Engineer: How does a small helical binder grip a surface where acids, bases and histidines surround only a few greasy side chains? That is the problem posed by this site on a DinB family protein from Desulfovibrio.

The target sequence is: MDLKKGQDIIEGFDALLHATDPALAHVRVTSGAWTLTEIVGHLVDSAANNHQRFARLISGNLEQFPPYEAENFVMVQQYDGCDFAEMANFWRQYNWLLMHIMQIIPANALENIWQRPDGPKSLRTLIEGYFEHIQMHSDHYRERMQQIAEDRK

The starting 70-residue minibinder is: MLTEVERAILSAKSPHERVRVGAEALEAAKDGGASKEDIIKLSDLIYRLLDDDSPEVQAELIEFLRRIRQ

Modelled complex:
Amino acid sequence: MDLKKGQDIIEGFDALLHATDPALAHVRVTSGAWTLTEIVGHLVDSAANNHQRFARLISGNLEQFPPYEAENFVMVQQYDGCDFAEMANFWRQYNWLLMHIMQIIPANALENIWQRPDGPKSLRTLIEGYFEHIQMHSDHYRERMQQIAEDRK
Amino acid sequence: MLTEVERAILSAKSPHERVRVGAEALEAAKDGGASKEDIIKLSDLIYRLLDDDSPEVQAELIEFLRRIRQ
Repeated sequence: MDLKKGQDIIEGFDALLHATDPALAHVRVTSGAWTLTEIVGHLVDSAANNHQRFARLISGNLEQFPPYEAENFVMVQQYDGCDFAEMANFWRQYNWLLMHIMQIIPANALENIWQRPDGPKSLRTLIEGYFEHIQMHSDHYRERMQQIAEDRK
Repeated sequence: MLTEVERAILSAKSPHERVRVGAEALEAAKDGGASKEDIIKLSDLIYRLLDDDSPEVQAELIEFLRRIRQ
């Protein structure tokens, strides 16, 4: 499987996190909006859930896997209480572990199926969606940085 | 109100419907002169409600959001 696009997405977000002023990482621009640290925390949850999906799908078809509730998870895990630099480093390292795992997937395992309520999804398609989700939240993160900068004028 | 938009998005029967409802609500809010705070809350709601395992839906939203930020 060609992972070049996914590697570019991970490296792009890692660069964005590295360029972030930690003093801004816990700014909440309005009630209910995620901070920069909370966006990273959500991507850690996505990494953790997909780690377990990947591991199971390498071994065969997957019949059930519990959904996770992103908003509730960010709140109950209190991600905004975490150190930003440590959270960012953990996300980066965790994603390099996932890149290793995806690189070693046998070609035939990429066609193993997760039987989802809204239709079957192959391991191949799940991996593609994992990277696109990171890109989407990279755009979310950039937008939040702009909103934080505008509030400080 | 944002509560109405949130209810509509959560009631949508597919990820594609959620993207469509969210994108239309965001565009209408910007065109209608919604407050900066309301636009931020709506945008954040859209990002948080997307499914991390639906790449075609995610790609469509990413392209839409890029267009309206131009």

Analyst: All structures and binding outcomes here are computed, not measured. The binder uses its third and fourth helices and the loop between them. We compare each design with the reference, the best so far.

Engineer: Start with D52S, in that loop. Binder D52 forms a salt bridge with target R53.

Analyst: Computed binding is about the same, so the reference stays. Serine finds no steady partner, but binder D51 gains a hydrogen bond to target H137, which may compensate.

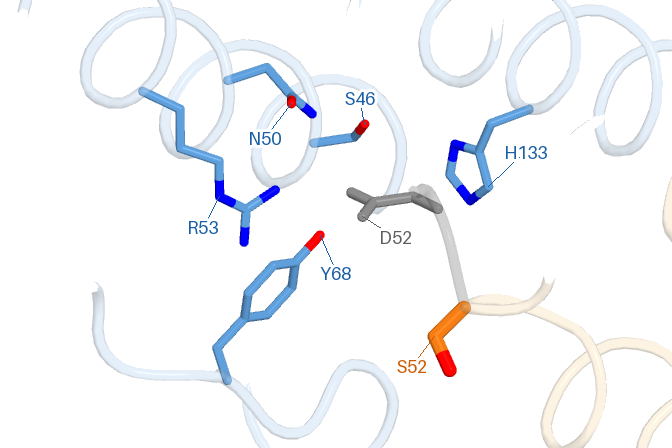
D52S near target R53, Y68 and H133, with the old side chain gray, the new one orange and target residues blue. Only one of the repeated predictions is pictured each time, with dashes for its possible hydrogen bonds; the text goes by what most predictions agree on, which may be fewer bonds.

Engineer: What about D52S with K41R? K41, on the third helix, rests against target T30.

Analyst: Again, predicted binding hardly moves. R41 hydrogen-bonds to target T30 and the S31 backbone, while binder E37 loses its bond to T30 and S52 makes no steady contact. It looks like an even trade.

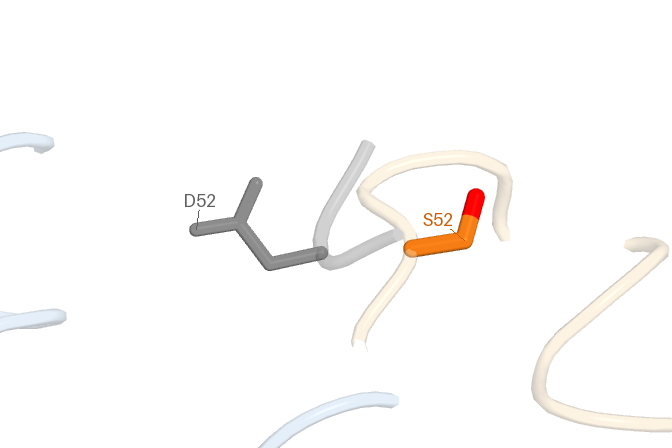
D52S, with the old binder overlaid on the new pose and no target residue near enough to draw.

Engineer: Take S43D and L45M, on the third helix. S43 grazes target E143, and L45 has no steady contact.

Analyst: They leave computed binding level. D43 puts a negative charge beside E143, M45 stays off the target, and binder L61 now meets target M136. Any gains and costs seem to cancel.

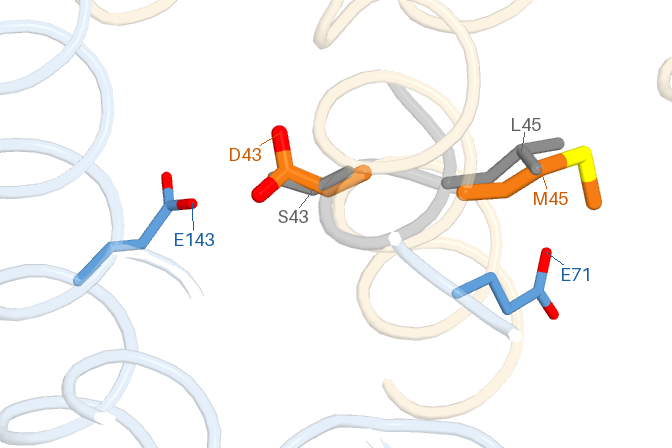
S43D and L45M with target E71 and E143.

Engineer: And I40T, R48K and Q58H? I40 lies against target V29, T30 and Q147. R48 touches target W34, pairs with E71 and hydrogen-bonds to the G32 backbone. Q58, on the fourth helix, touches target E132 and H133, bonding to the latter's backbone.

Analyst: No real change is predicted. Binder T40 keeps only target T30, and H58 sits against target H133 and M136. K48 preserves arginine's contacts, suggesting that either long, positive side chain serves there.

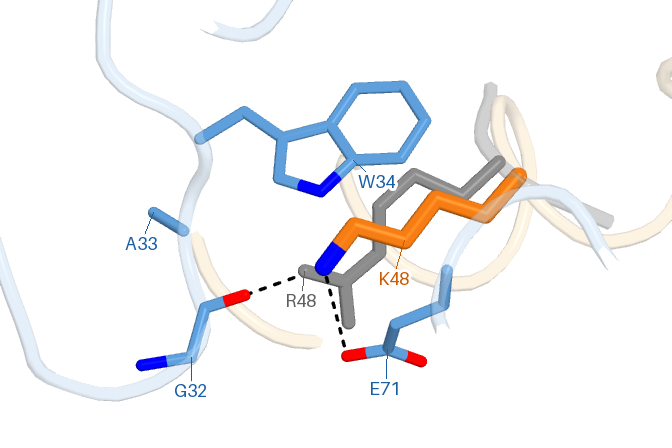
R48K with target G32, W34 and E71.

Engineer: Does R69S matter? This fourth-helix arginine pairs with target E143 and hydrogen-bonds to the D139 backbone.

Analyst: Computed binding holds steady although serine loses both partners. A salt bridge near the binder's end may be worth little, since water competes well for exposed charges.

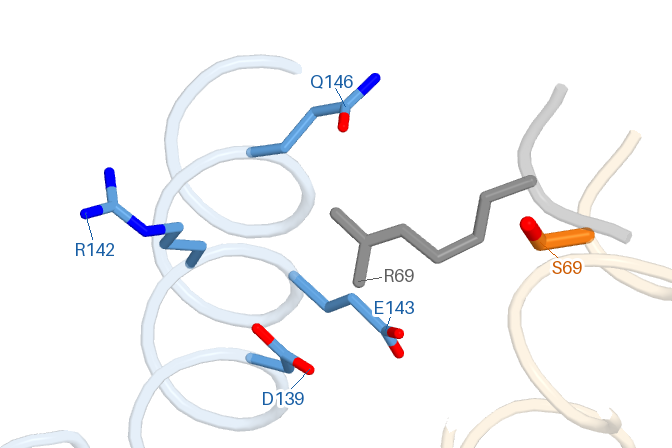
R69S near target D139 and E143.

Engineer: Consider D44W with Y47E, on the third helix. D44 touches target A33, pairs with R144, and hydrogen-bonds to H140 and the W34 backbone. Y47 lies against target M136, H137 and H140.

Analyst: Computed binding goes down sharply, and the binder cannot be placed reliably. Tryptophan cannot reproduce aspartate's polar network, and glutamate lacks tyrosine's broad ring. Either could be responsible.

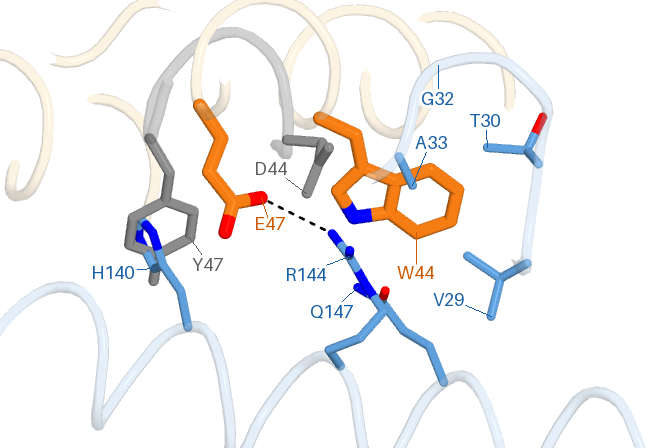
D44W and Y47E with target A33, H140 and R144.

Engineer: What does L45E do, given that L45 has no steady target contact?

Analyst: This design is predicted to bind more tightly and becomes the reference. E45 has no steady partner either. Binder D51 bonds to target H137, L61 meets target M136, and E37 loses its hydrogen bond to target T30. Both gains appeared in neutral designs too, so the contacts don't explain the improvement.

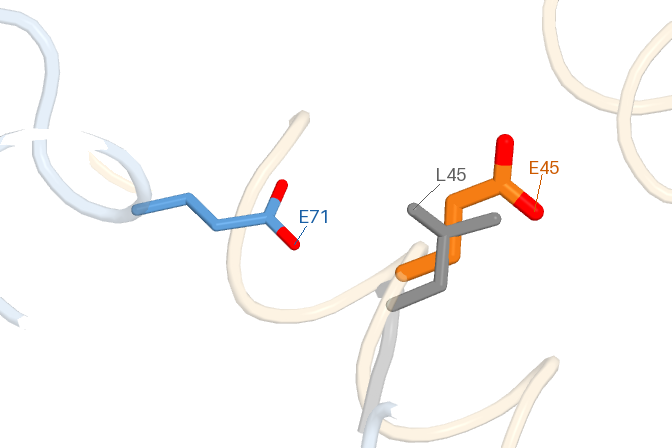
L45E near target E71.

Engineer: On that background, try S43K. The serine still only brushes target E143.

Analyst: Computed binding goes down. K43 does form a salt bridge with E143, while binder E45 comes near the like-charged target E71. The cause is unclear, but an added salt bridge does not guarantee a predicted gain.

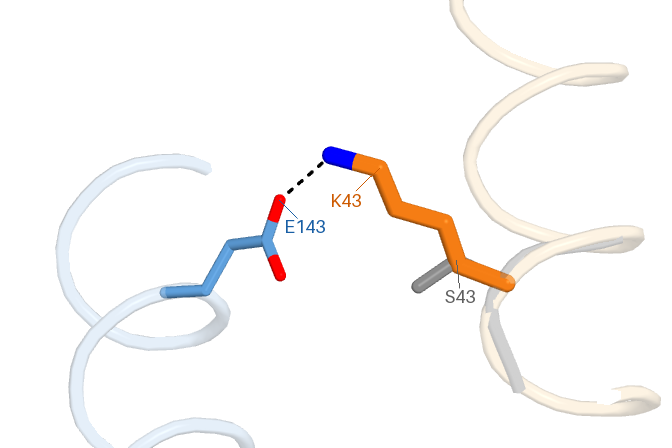
S43K beside target E143.

Engineer: Return to D52S. In this reference, D52 just grazes target R116.

Analyst: Now the design is predicted to bind much more weakly. S52 has no steady contact, and the pose shifts. Binder V19 reaches target M136 and D53 pairs with target R116, but binder K36, E37 and P55 lose target E150, T30 and E128, respectively. D52 may help position the binder, in a way that depends on the surrounding sequence.

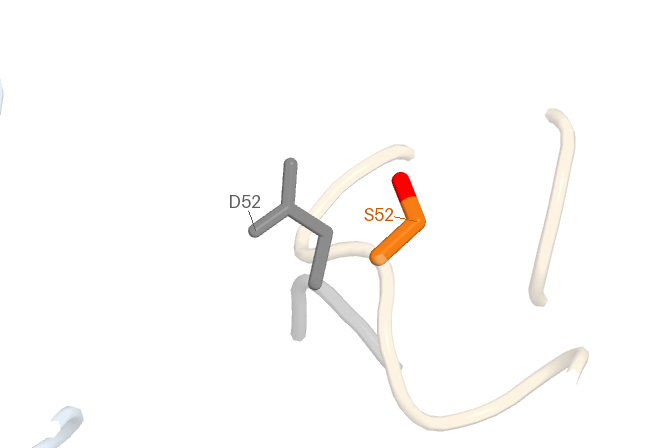
D52S, with no target residue close enough to show.

Engineer: How about K41N with D52G? K41 rests on target T30, and D52 has that light contact with target R116.

Analyst: There is a large drop in computed binding, with no dependable pose. Glycine may loosen the loop, and asparagine is a poorer helix former than lysine, but their effects cannot be separated.

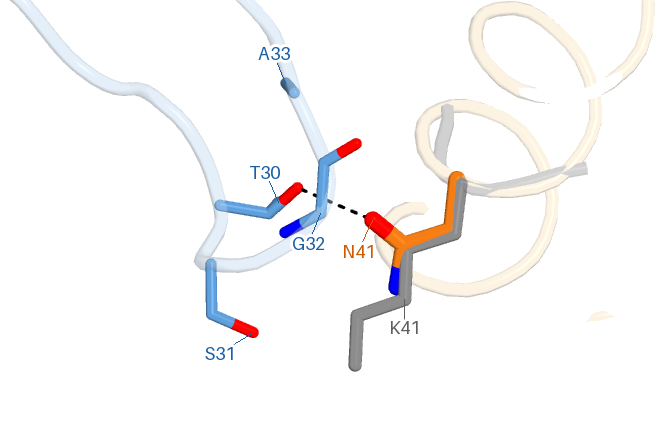
K41N near target T30 and S31.

Engineer: Suppose we combine K36R and K41R. K36, on the third helix, pairs with target E150, and K41 touches target T30.

Analyst: Computed binding goes up, and both arginines join the reference. R36 pairs with target E150 and D151 and hydrogen-bonds to the Q147 backbone. R41 bonds to T30, and binder E45 sits near target E71, like charges notwithstanding. Arginine's broad charged tip can serve several partners, which plausibly suits the acidic patch, though neither mutation is isolated.

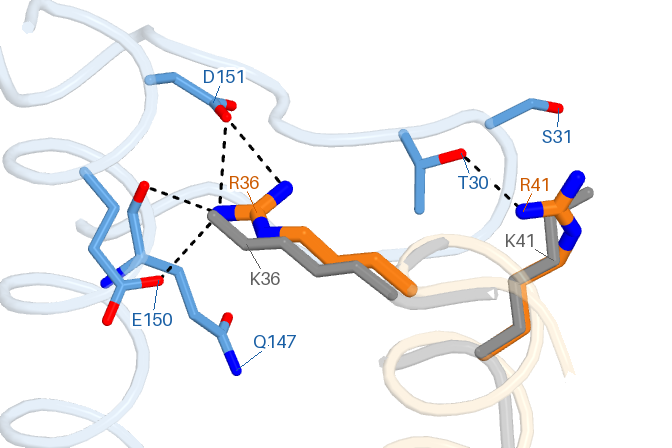
K36R and K41R with target T30, Q147, E150 and D151.

Engineer: And V57I? This fourth-helix valine makes no steady target contact.

Analyst: The predicted binding is far weaker. Isoleucine also stays off the target, yet binder D51 loses its bond to target H137 and I62 leaves target Q135. The extra methylene may disturb the binder's own packing.

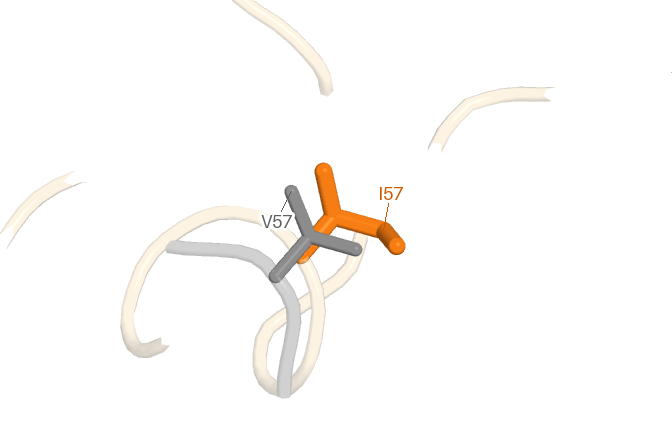
V57I, with no target residue within drawing range.

Engineer: Take S43K, D52S and Q58V together. S43 brushes target E143, and D52 brushes target R116 and K121. Q58 touches target E132, H133 and M136 and bonds to the H133 backbone.

Analyst: Down goes computed binding. K43 pairs with E143, S52 loses contact, binder D53 pairs with R116, and V58 keeps E132 and M136. S43K and D52S each hurt the previous reference, so valine need not be the cause.

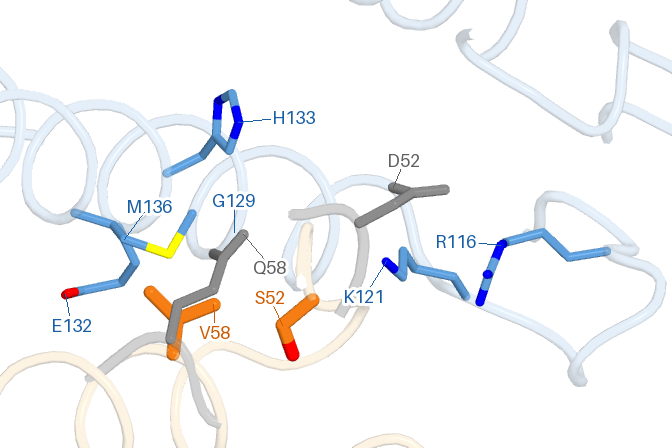
Q58V and D52S with target R116, K121, E132 and M136.

Engineer: What if D52S comes with S54D? D52 skims target R116 and K121, while loop residue S54 has no steady partner.

Analyst: Computed binding falls steeply. S52 is out of contact and D54 only grazes K121. Binder D51 loses its bond to target H137, and P55 leaves target G129. An acid farther along the loop apparently cannot stand in for D52.

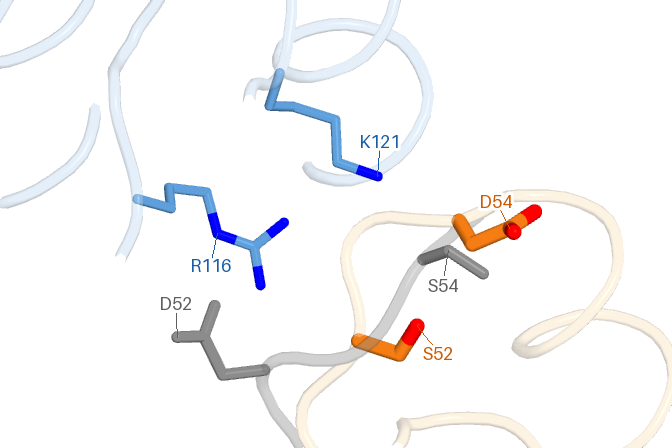
D52S and S54D near target R116 and K121.

Engineer: On the fourth helix, try A59M, L61K and I62H. A59 grazes target E132, L61 touches target M136, and I62 touches both M136 and Q135.

Analyst: That design is expected to bind much more weakly. None of the new side chains holds a contact. Binder Q58 loses target E132 and its bond to H133, and binder R66 loses its salt bridge to target D139. Methionine's greasy side chain probably prefers leucine and isoleucine to polar neighbors, though the mutations are not tested separately.

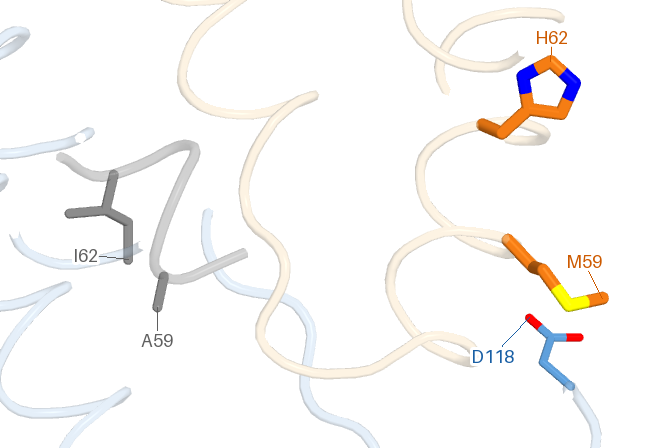
I62H and A59M near target D118, with the old binder overlaid on the new pose.

Engineer: What about R41M with D44Y? R41 bonds to target T30, and D44 still engages target A33, W34, H140 and R144.

Analyst: Computed binding goes down a long way, leaving no trustworthy pose. Both designs with an aromatic at binder position 44 fare this way, suggesting that the site suits a small acid, although each carries another mutation.

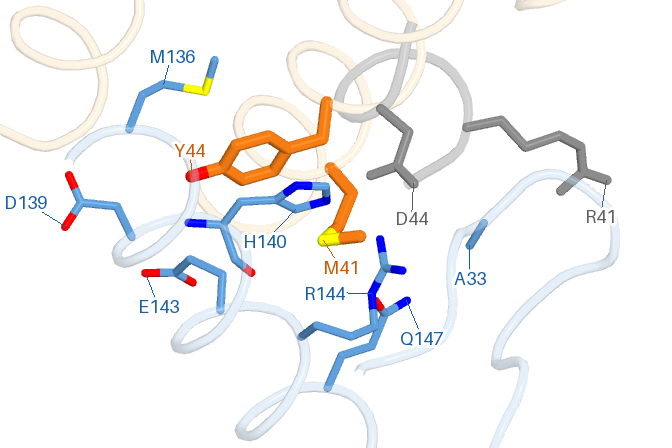
D44Y and R41M with target A33, H140 and R144.

Engineer: Consider A59S, R66E and R69K, all on the fourth helix. A59 skims target E132, R66 pairs with target D139, and R69 pairs with target E143.

Analyst: The prediction is weaker binding. S59 hydrogen-bonds to E132, but E66 faces D139 with the same charge, and K69 hardly reaches E143. Since losing R69 was tolerated earlier, the charge reversal is the likelier cause.

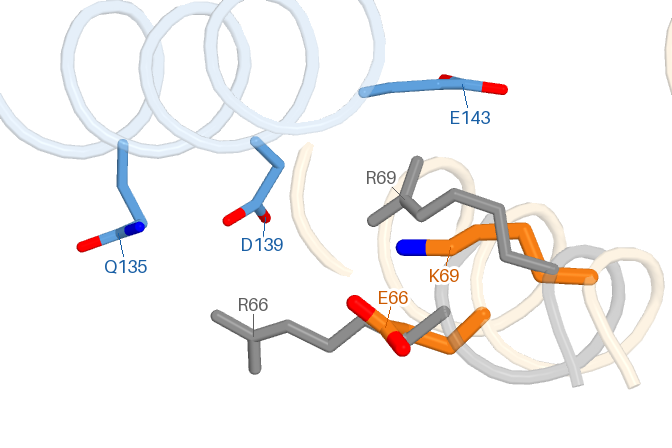
R69K and R66E with target D139 and E143.

Engineer: And I46L, Q58V and A59R? I46, on the third helix, has no steady contact. Q58 touches target E132, H133 and M136, with its bond to the H133 backbone, and A59 grazes E132.

Analyst: This combination is predicted to bind more tightly and becomes the reference. L46 stays off the target, V58 lies against E132 and M136, and R59 pairs with E132 despite nearby target K5. Binder D51 switches from target H137 to Y68, Y47 also leaves H137, and the D52 backbone bonds to target K121. The new salt bridge and rearranged loop may both help, but no single mutation can take the credit.

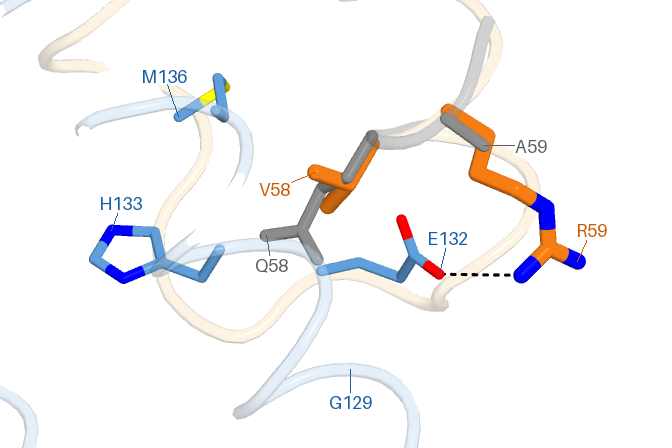
Q58V and A59R with target E132, H133 and M136.

Engineer: How do R36K and I40H fare? R36 engages target Q147, E150 and D151, and I40 lies against target V29, T30 and Q147.

Analyst: Computed binding drops heavily, and no reliable pose emerges. Earlier references managed with K36, and the smaller T40 was tolerated, so I suspect that histidine's polar ring fits poorly there.

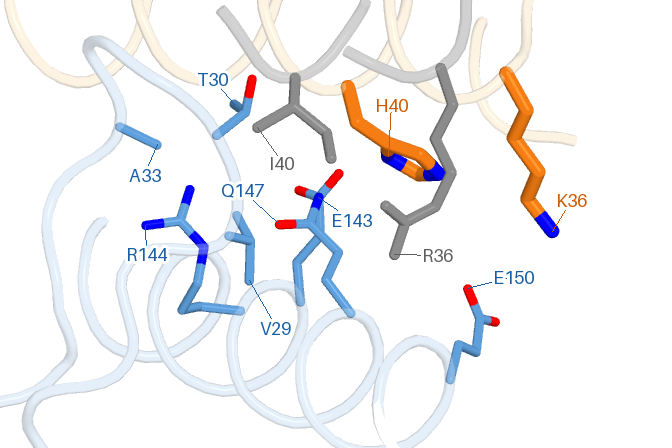
I40H and R36K with target V29, T30, Q147 and E150.

Engineer: Which design is best overall?

Analyst: The reference carrying K36R, K41R, L45E, I46L, Q58V and A59R. It is predicted to bind far more tightly than the start, with a confidently modelled interface.

Its sequence is: MLTEVERAILSAKSPHERVRVGAEALEAAKDGGASREDIIRLSDELYRLLDDDSPEVVRELIEFLRRIRQ

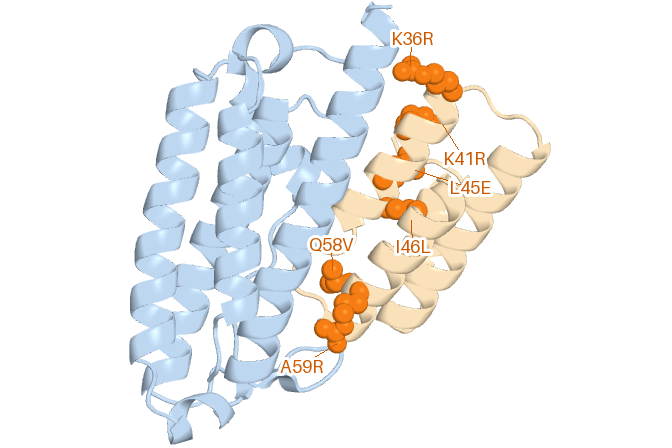
The final complex, with the target pale blue, the binder pale orange and side chains that differ from the start as orange spheres.

Engineer: So what does this target want from a binder?

Analyst: The predictions favor a nonpolar patch ringed by matched charges. Binder Y47, L50, V58, L61 and I62 gather around target M136, while I40 covers target V29 and T30. Binder D44 supplies a small acid for target H140 and R144. In the loop, D51 bonds to target Y68 and H133, and D52 now pairs with target R53 and R116. Positive side chains suit the target's acids: binder R36 at E150 and D151, R48 or lysine at E71, R59 at E132, and R66 at D139. Binder R69 appears dispensable.

The predictions also favor keeping E45 and V57, although neither steadily touches the target. They count against lysine at binder position 43 and, in the improved designs, removing D52. With less certainty, because those mutations come in combinations, they argue for avoiding aromatics at 44, histidine at 40, acids at 47 or 66, and polar residues at 61 and 62.